# Side-chain preferences of a minibinder against a pRiA4b Orf3-like protein

The target was a plasmid pRiA4b Orf3-like domain-containing protein from Salinivirgaceae: MKKIYRIAIISTEREKFFRELEVFHNHTFLDLHKAIQTACDYDQSQLASFFILNTNFEKTMELTAAPMYEQTALYPTQWMGEYKLYELLNKPMQNLIYQFDLFSERSFIIFLKKISPAHSTDIVPRILRSQGVPPRQIYRGESHIDNLLNAFSEN

The starting design was a 69-residue minibinder: MSRKKKRQIRNIRENIEHAERKIDKLEAALKAKKTGGEVTHMSVAELEWKIKRLQSFLIYLEEQLEKLQ

Modelled complex:
């Protein structure tokens, strides 16, 4: 009945960065967000979002740490606490995006590595692997968005 | 007030200022794109979405700041 989700976390900015943690399948995305923040020694007062992906790796839904809703033409935005993990993340090797720096749109790639039966003595969240230095949580220099925007400013 | 509360307030203020700068850049790009420039690969719809998203975060951040003061 209760399951353990083994979650792998990788960075496109830091090749040697890796985190692997375990949570229950019925934890919320807010619970996972807090576990990721802890695994990276990030400031938990900063905003972050998950993006749910379809099979073509296109964003279909945003789950944000702030309980807010916005009207958009692209895809819905919901609160992280509204969804349990198993409702949206339920296939081995399924990917999603965790945007830890909302303003510079910097993200981890997260995937569900393994689903296992839980034992009554399991205590999660727990960190199984911790390798490499995490990227800076908040980037104050130029981001990829700023770089794209800066190209136009020279016209 | 406590040291943790002071740090929280500082972080929120910094986030507000950061969001405001990003909105200004995005609004400038949107204006340029609407006047016929191919100044960015982002579409008008994508630019408008990013602006609205940041404005929603600003409202939330301002509400949180008010609660702490």
């Amino acid at each position: 009945m209760k399951k353990i989700y083994r979650i792998a976390i990788i960075s496109t900015e830091r090749e040697k960065f890796f985190r692997e943690l375990e949570v229950f399948h019925n934890h919320t995305f807010l619970d996972l967000h807090k576990a990721i923040q802890t695994a990276c020694d990030y400031d938990q007062s900063q905003l972050a979002s998950f993006f749910i992906l379809n099979t073509n790796f296109e964003k279909t839904m945003e789950l944000t740490a702030a309980p807010m809703y916005e009207q958009t033409a692209l895809y819905p935005t919901q609160w992280m606490g509204e969804y349990k993990l198993y409702e949206l993340l339920n296939k081995p090797m399924q990917n999603l995006i965790y945007q830890f720096d909302l303003f510079s749109e910097r993200s981890f790639i997260i995937f569900l590595k393994k689903i296992s039966p839980a034992h009554s003595t399991d205590i999660v969240p727990r960190i199984l692997r911790s390798q490499g230095v995490p990227p800076r949580q908040i980037y104050r220099g130029e981001s990829h968005i700023d770089n794209l925007l800066n190209a136009f400013s020279e016209n | 007030m406590s040291r943790k509360k002071k740090r929280q307030i500082r972080n929120i203020r910094e986030n507000i200022e950061h969001a405001e700068r990003k909105i200004d850049k995005l609004e400038a790009a949107l204006k340029a794109k609407k006047t016929g420039g191919e100044v960015t690969h982002m579409s008008v719809a994508e630019l408008e979405w990013k602006i609205k998203r940041l404005q929603s975060f600003l409202i939330y951040l301002e509400e949180q700041l008010e609660k702490l003061q």

The site consisted largely of target loops, with a hydrophobic centre (L47, M68, L102, F103) bordered by charged residues, including D43, E62, E70, R140 and D146. The binder laid two helices across it. All structures and binding effects described here were computed, and none was measured. Each design was made from, and compared with, the best so far, called the working design.

## 1. K25->P and L26->F

Predicted affinity following K25->P and L26->F, in helix 1, turned out about unchanged, and neither was kept. A hydrogen bond to target N150 and packing on L149 disappeared as the binder shifted, suggesting that these contacts contributed little.

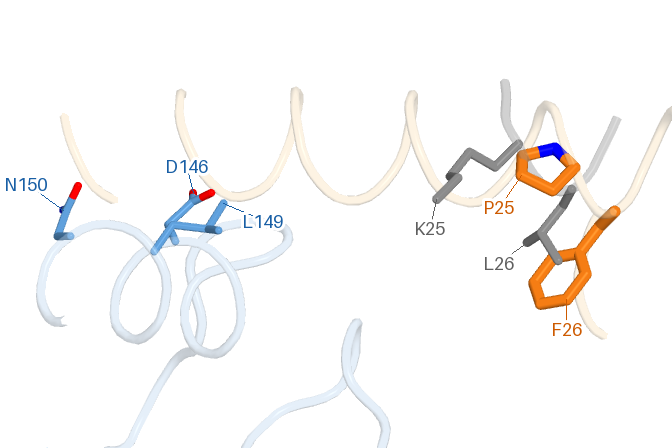
K25->P and L26->F near target D146, L149 and N150, with old side chains gray, new ones orange and target residues blue. Here and below, any dashes link polar atoms that lie close in one sampled model; only those that persist from model to model count as bonds in the text.

## 2. N15->I and R53->H

The design with N15->I and R53->H was expected to fall far behind the working design. N15, in helix 1, had hydrogen-bonded to target Q46, while R53, in helix 2, had engaged target E62 and Q99. The variant could not be placed reliably, so its contacts were unknown.

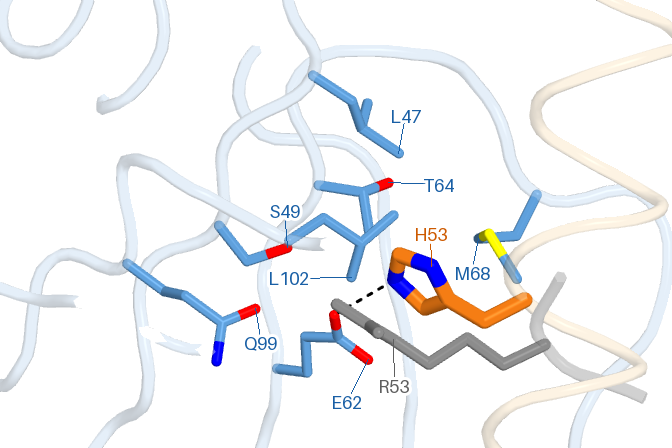
R53->H near target E62, Q99 and L102.

## 3. W49->F

W49->F, in helix 2, was predicted to improve binding, and it entered the working design. The smaller ring retained target L74 and Y75 but left T72, while binder F57 and L61 gained packing on target F103. Less bulk may have let the helix settle against the hydrophobic centre.

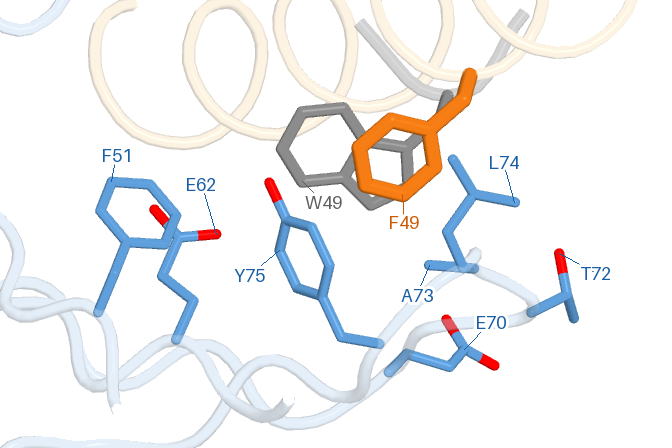
W49->F beside target T72, L74 and Y75.

## 4. R53->K

Computed affinity after R53->K was far lower. Lysine kept the salt bridge to target E62 but lost the hydrogen bond to Q99, and binder F57 and L61 lost packing. Positive charge alone apparently could not replace arginine's longer reach and branched hydrogen-bonding group.

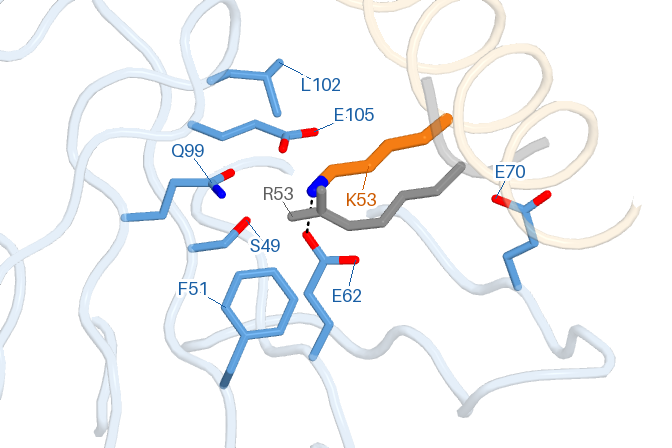
R53->K near target E62, Q99 and L102.

## 5. H18->E and F57->W

With H18->E and F57->W, the binder was predicted to come out level with the working design, which was retained. Position 18, in helix 1, still packed on target F103. In helix 2, tryptophan gained target A66 but lost F103, so gains and losses may have cancelled.

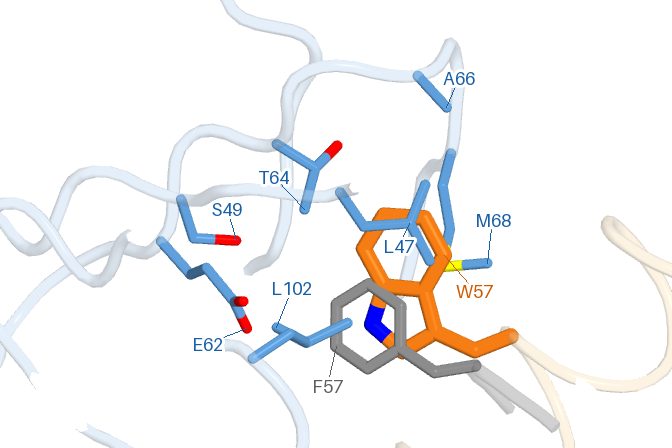
F57->W among target L47, A66, M68 and L102.

## 6. H18->F and F57->Y

H18->F with F57->Y was expected to impair binding. F18 added packing on target Y139 and R140, whereas Y57 lost target T64, M68 and F103. A hydroxyl may have suited this largely apolar patch poorly, although neither mutation was tried alone.

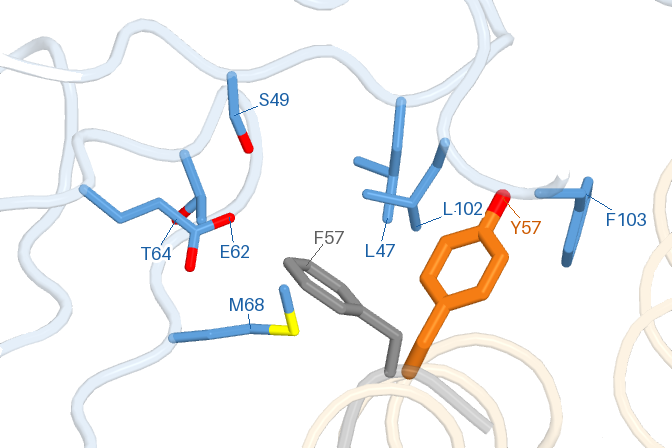
F57->Y among target L47, M68, L102 and F103.

## 7. E14->W and F57->L

Modelled affinity following E14->W and F57->L dropped sharply. Position 14, in helix 1, exchanged a salt bridge with target R140 for packing on I138, and the smaller L57 no longer reached target T64 or M68. Either loss could have been responsible.

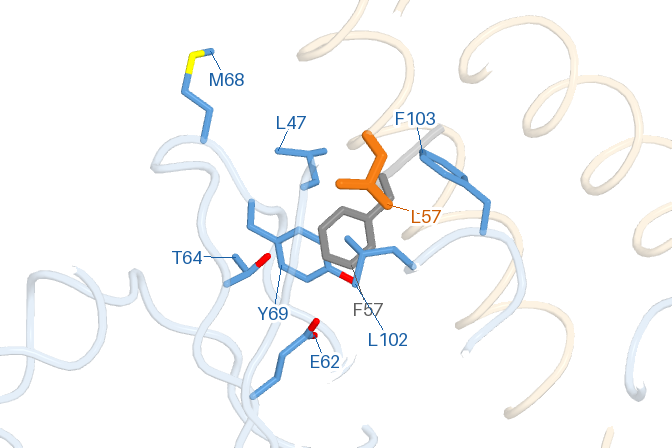
F57->L near target L47, T64, M68 and F103.

## 8. R53->H

R53->H alone was expected to trail the working design by a wide margin. No dependable placement emerged, but histidine, short and mostly neutral, seemed ill equipped to replace arginine's bonds to target E62 and Q99. This mutation may therefore have sufficed to explain design 2.

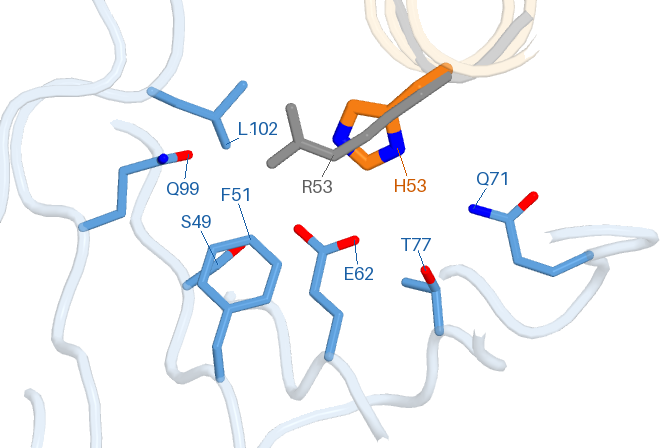
R53->H, laid onto the earlier design's pose, near target E62, Q99 and L102.

## 9. Q8->S and L61->Y

Q8->S with L61->Y was predicted to strengthen binding, and both were carried forward. In helix 1, where glutamine had lacked a stable partner, S8 hydrogen-bonded to target D43 and S45. In helix 2, Y61 preserved leucine's packing on target L47 and F103 and added a hydrogen bond to the L47 backbone.

The binder shifted, bringing its R7 onto target D43, while F49 left target L74 and Y75 and R53 released target Q99. The new polar anchors plausibly outweighed these losses, but the two mutations' contributions could not be separated.

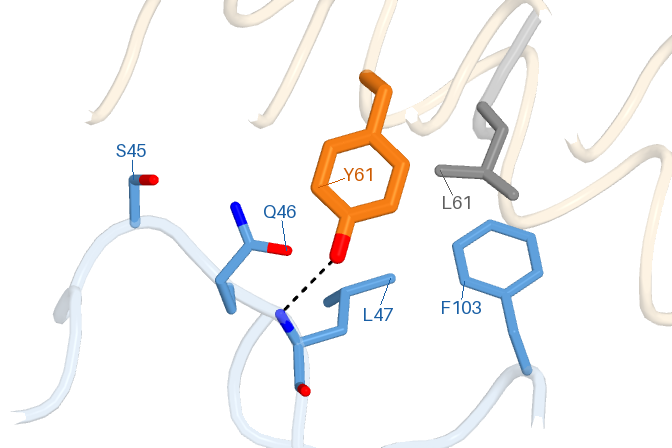
L61->Y beside target S45, Q46, L47 and F103.

## 10. K22->M and K25->R

Predicted affinity after K22->M and K25->R, in helix 1, stayed much the same, and neither was adopted. M22 gave up a salt bridge to target D146 and gained packing on I145. R25 kept its own bridge to target D146 and added L149 and N150, perhaps compensating.

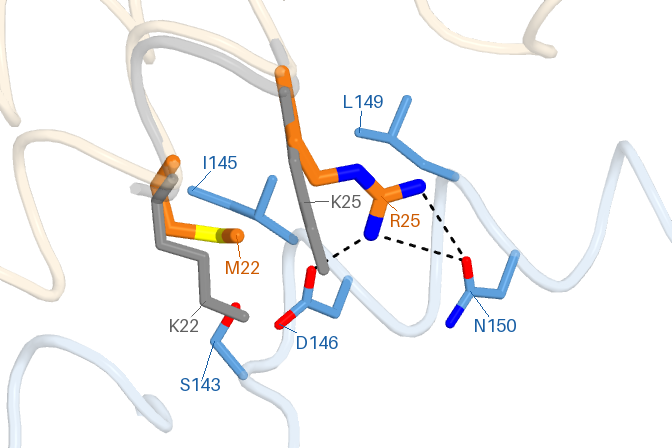
K22->M and K25->R near target I145, D146, L149 and N150.

## 11. L54->K and F57->W

L54->K with F57->W, both in helix 2, was predicted to come out ahead and became the working design. K54 lost leucine's packing on target F103, while W57 kept phenylalanine's partners, target L47, M68, L102 and F103. Binder F49, K52 and R53 gained packing on target Q71, E70 and M68, respectively. A closer fit along this loop may have helped, but neither mutation could be credited alone.

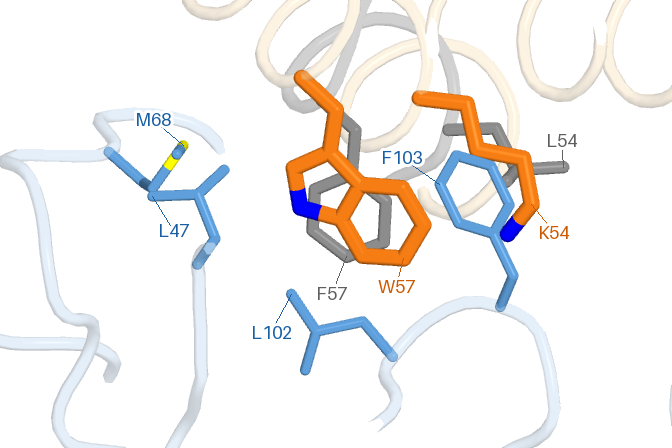
F57->W and L54->K near target L47, M68, L102 and F103.

## 12. Y61->W

Y61->W was expected to weaken binding greatly. Tryptophan packed on target L47 and F103 but lost tyrosine's hydrogen bond to the L47 backbone. This suggested that a well-placed hydroxyl mattered more than extra aromatic surface.

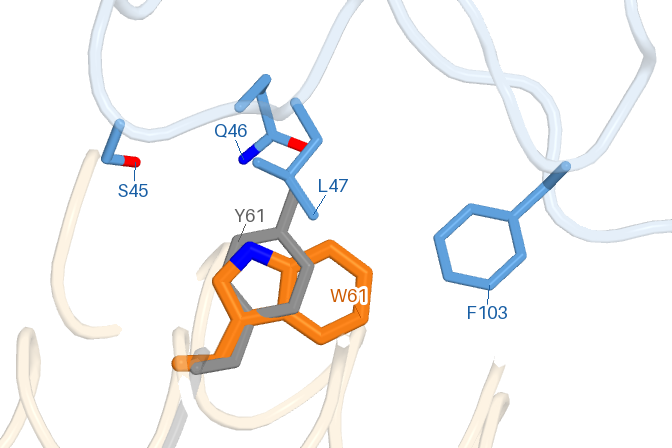
Y61->W beside target L47 and F103.

## 13. N11->E and K52->R

Computed affinity following N11->E and K52->R turned out much lower. In helix 1, a hydrogen bond to target D43 gave way to neighbouring negative charges, and in helix 2, R52 only grazed lysine's former partner, target E70. The binder shifted, and its R7 and S8 also lost target D43, making repulsion a plausible cause.

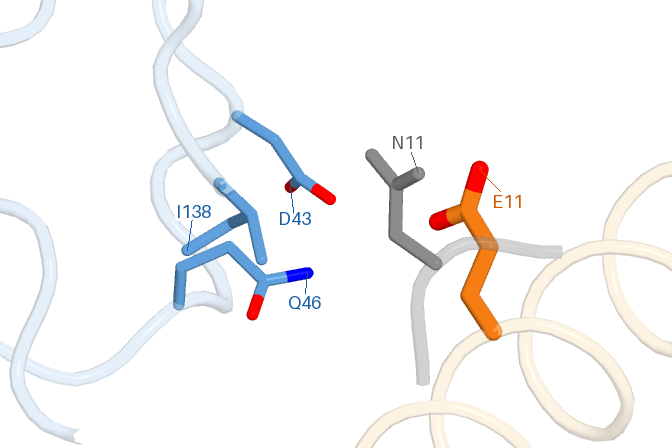
N11->E near target D43, Q46 and I138.

## 14. S56->L and Y61->T

The helix 2 pair S56->L and Y61->T was expected to finish far behind the working design. L56 replaced a hydrogen bond to target E70 with packing, and T61 appeared too short to reach target L47. The binder also moved, losing contacts with target D41 and D43.

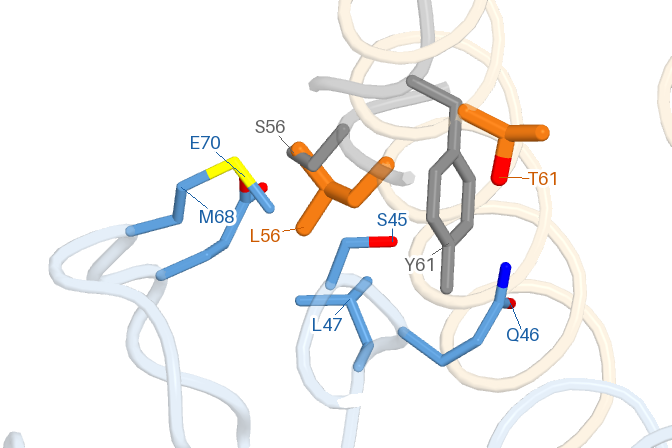
S56->L and Y61->T near target L47, M68 and E70.

## 15. N15->D and R53->K

N15->D with R53->K was predicted to impair binding severely. D15 kept asparagine's partners, now forming a salt bridge with target R140. K53 held target E62 and reached Y75 but lost M68, E70 and T77 as the binder shifted. Design 4 made lysine the likelier cause.

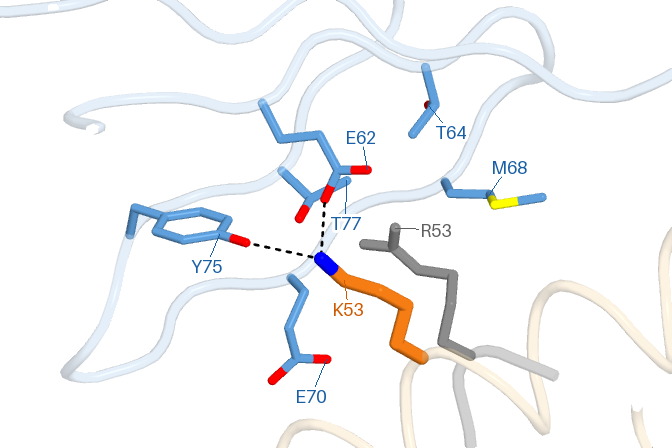
R53->K among target E62, E70, Y75 and T77.

## 16. K25->R and K50->A

Modelled affinity after K25->R and K50->A was essentially unchanged, so the working design stood. R25 turned glancing contacts into interactions with target D146, L149 and N150, while A50, in helix 2, nearly lost target I145. The effects were presumably small or offsetting.

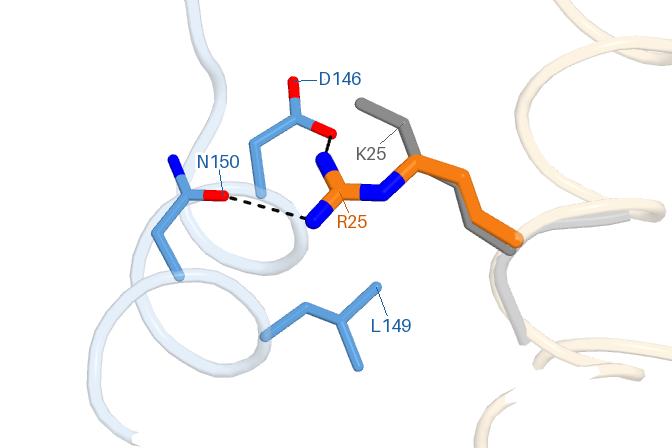
K25->R beside target D146, L149 and N150.

## 17. H18->L and K22->L

H18->L with K22->L was predicted to draw level with the working design and was not kept. L18 still rested on target F103. L22 traded the salt bridge to target D146 for packing on F103, S143 and I145, suggesting that either chemistry could serve here.

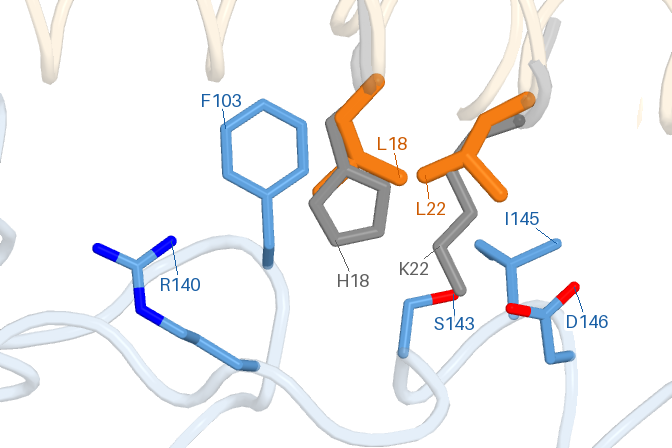
K22->L and H18->L near target F103, S143, I145 and D146.

## 18. R7->W

R7->W, in helix 1, made predicted binding far weaker. Tryptophan still packed on target D43 but lost the hydrogen bond to the D41 backbone, and binder S8 and N11 both lost their bonds to target D43. A bulky neutral ring seemingly disrupted the polar network at this acidic loop.

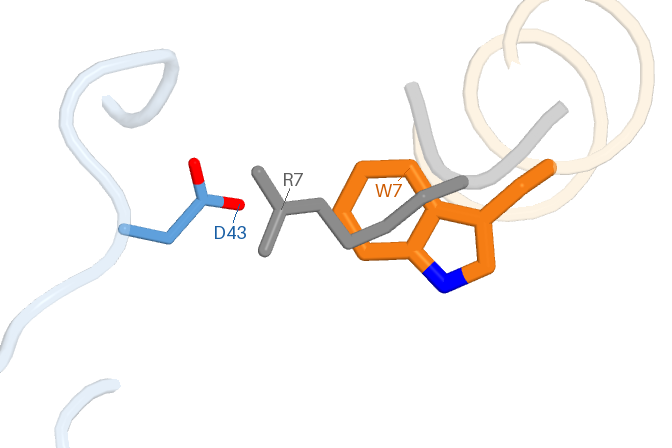
R7->W beside target D43, with the old binder laid onto the new pose.

## 19. K25->L and K50->R

Predicted affinity following K25->L and K50->R was about the same, and neither was retained. L25 lost what little target contact lysine had made. R50 exchanged packing on target I145 for a salt bridge with E105, perhaps offset by bonds lost elsewhere to target R140 and D146.

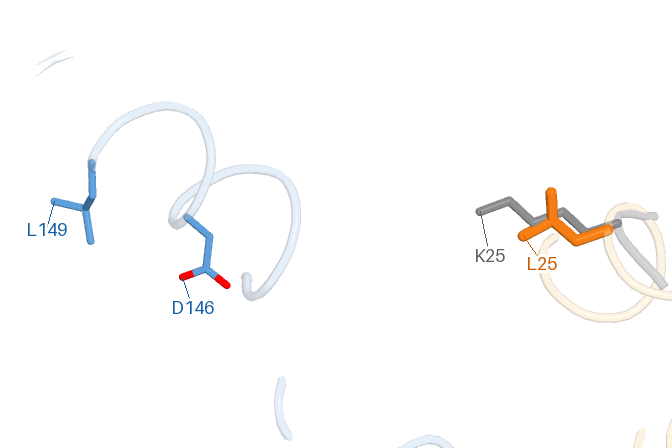
K25->L near target D146 and L149.

## The final design and the target's preferences

Design 11 was the best overall and was predicted to bind far better than the starting design. It carried Q8->S, W49->F, L54->K, F57->W and L61->Y: MSRKKKRSIRNIRENIEHAERKIDKLEAALKAKKTGGEVTHMSVAELEFKIKRKQSWLIYYEEQLEKLQ

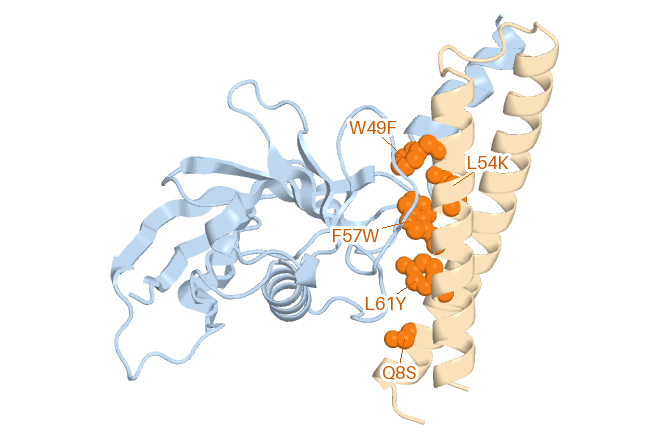
The final complex, with the target pale blue, the binder pale orange and side chains that differ from the start as orange spheres.

In helix 2, the predictions favored arginine at 53, facing target E62 and E70, and tyrosine at 61, both packing on target L47 and bonding to its backbone. They favored phenylalanine or tryptophan at 57 against the hydrophobic centre, and phenylalanine over tryptophan at 49. In helix 1, they favored the hydrogen-bond donors R7, S8 and N11 around target D41 and D43, while E14 and N15 engaged target R140 and Q46. Binder positions 18, 22, 25 and 50 tolerated varied chemistry in paired mutations.

The clearest choices to avoid were lysine or histidine at 53 and tryptophan at 7 or 61. With less certainty, because other mutations accompanied them, the predictions also disfavored an acid at 11, leucine or tyrosine at 57, and a short side chain at 61.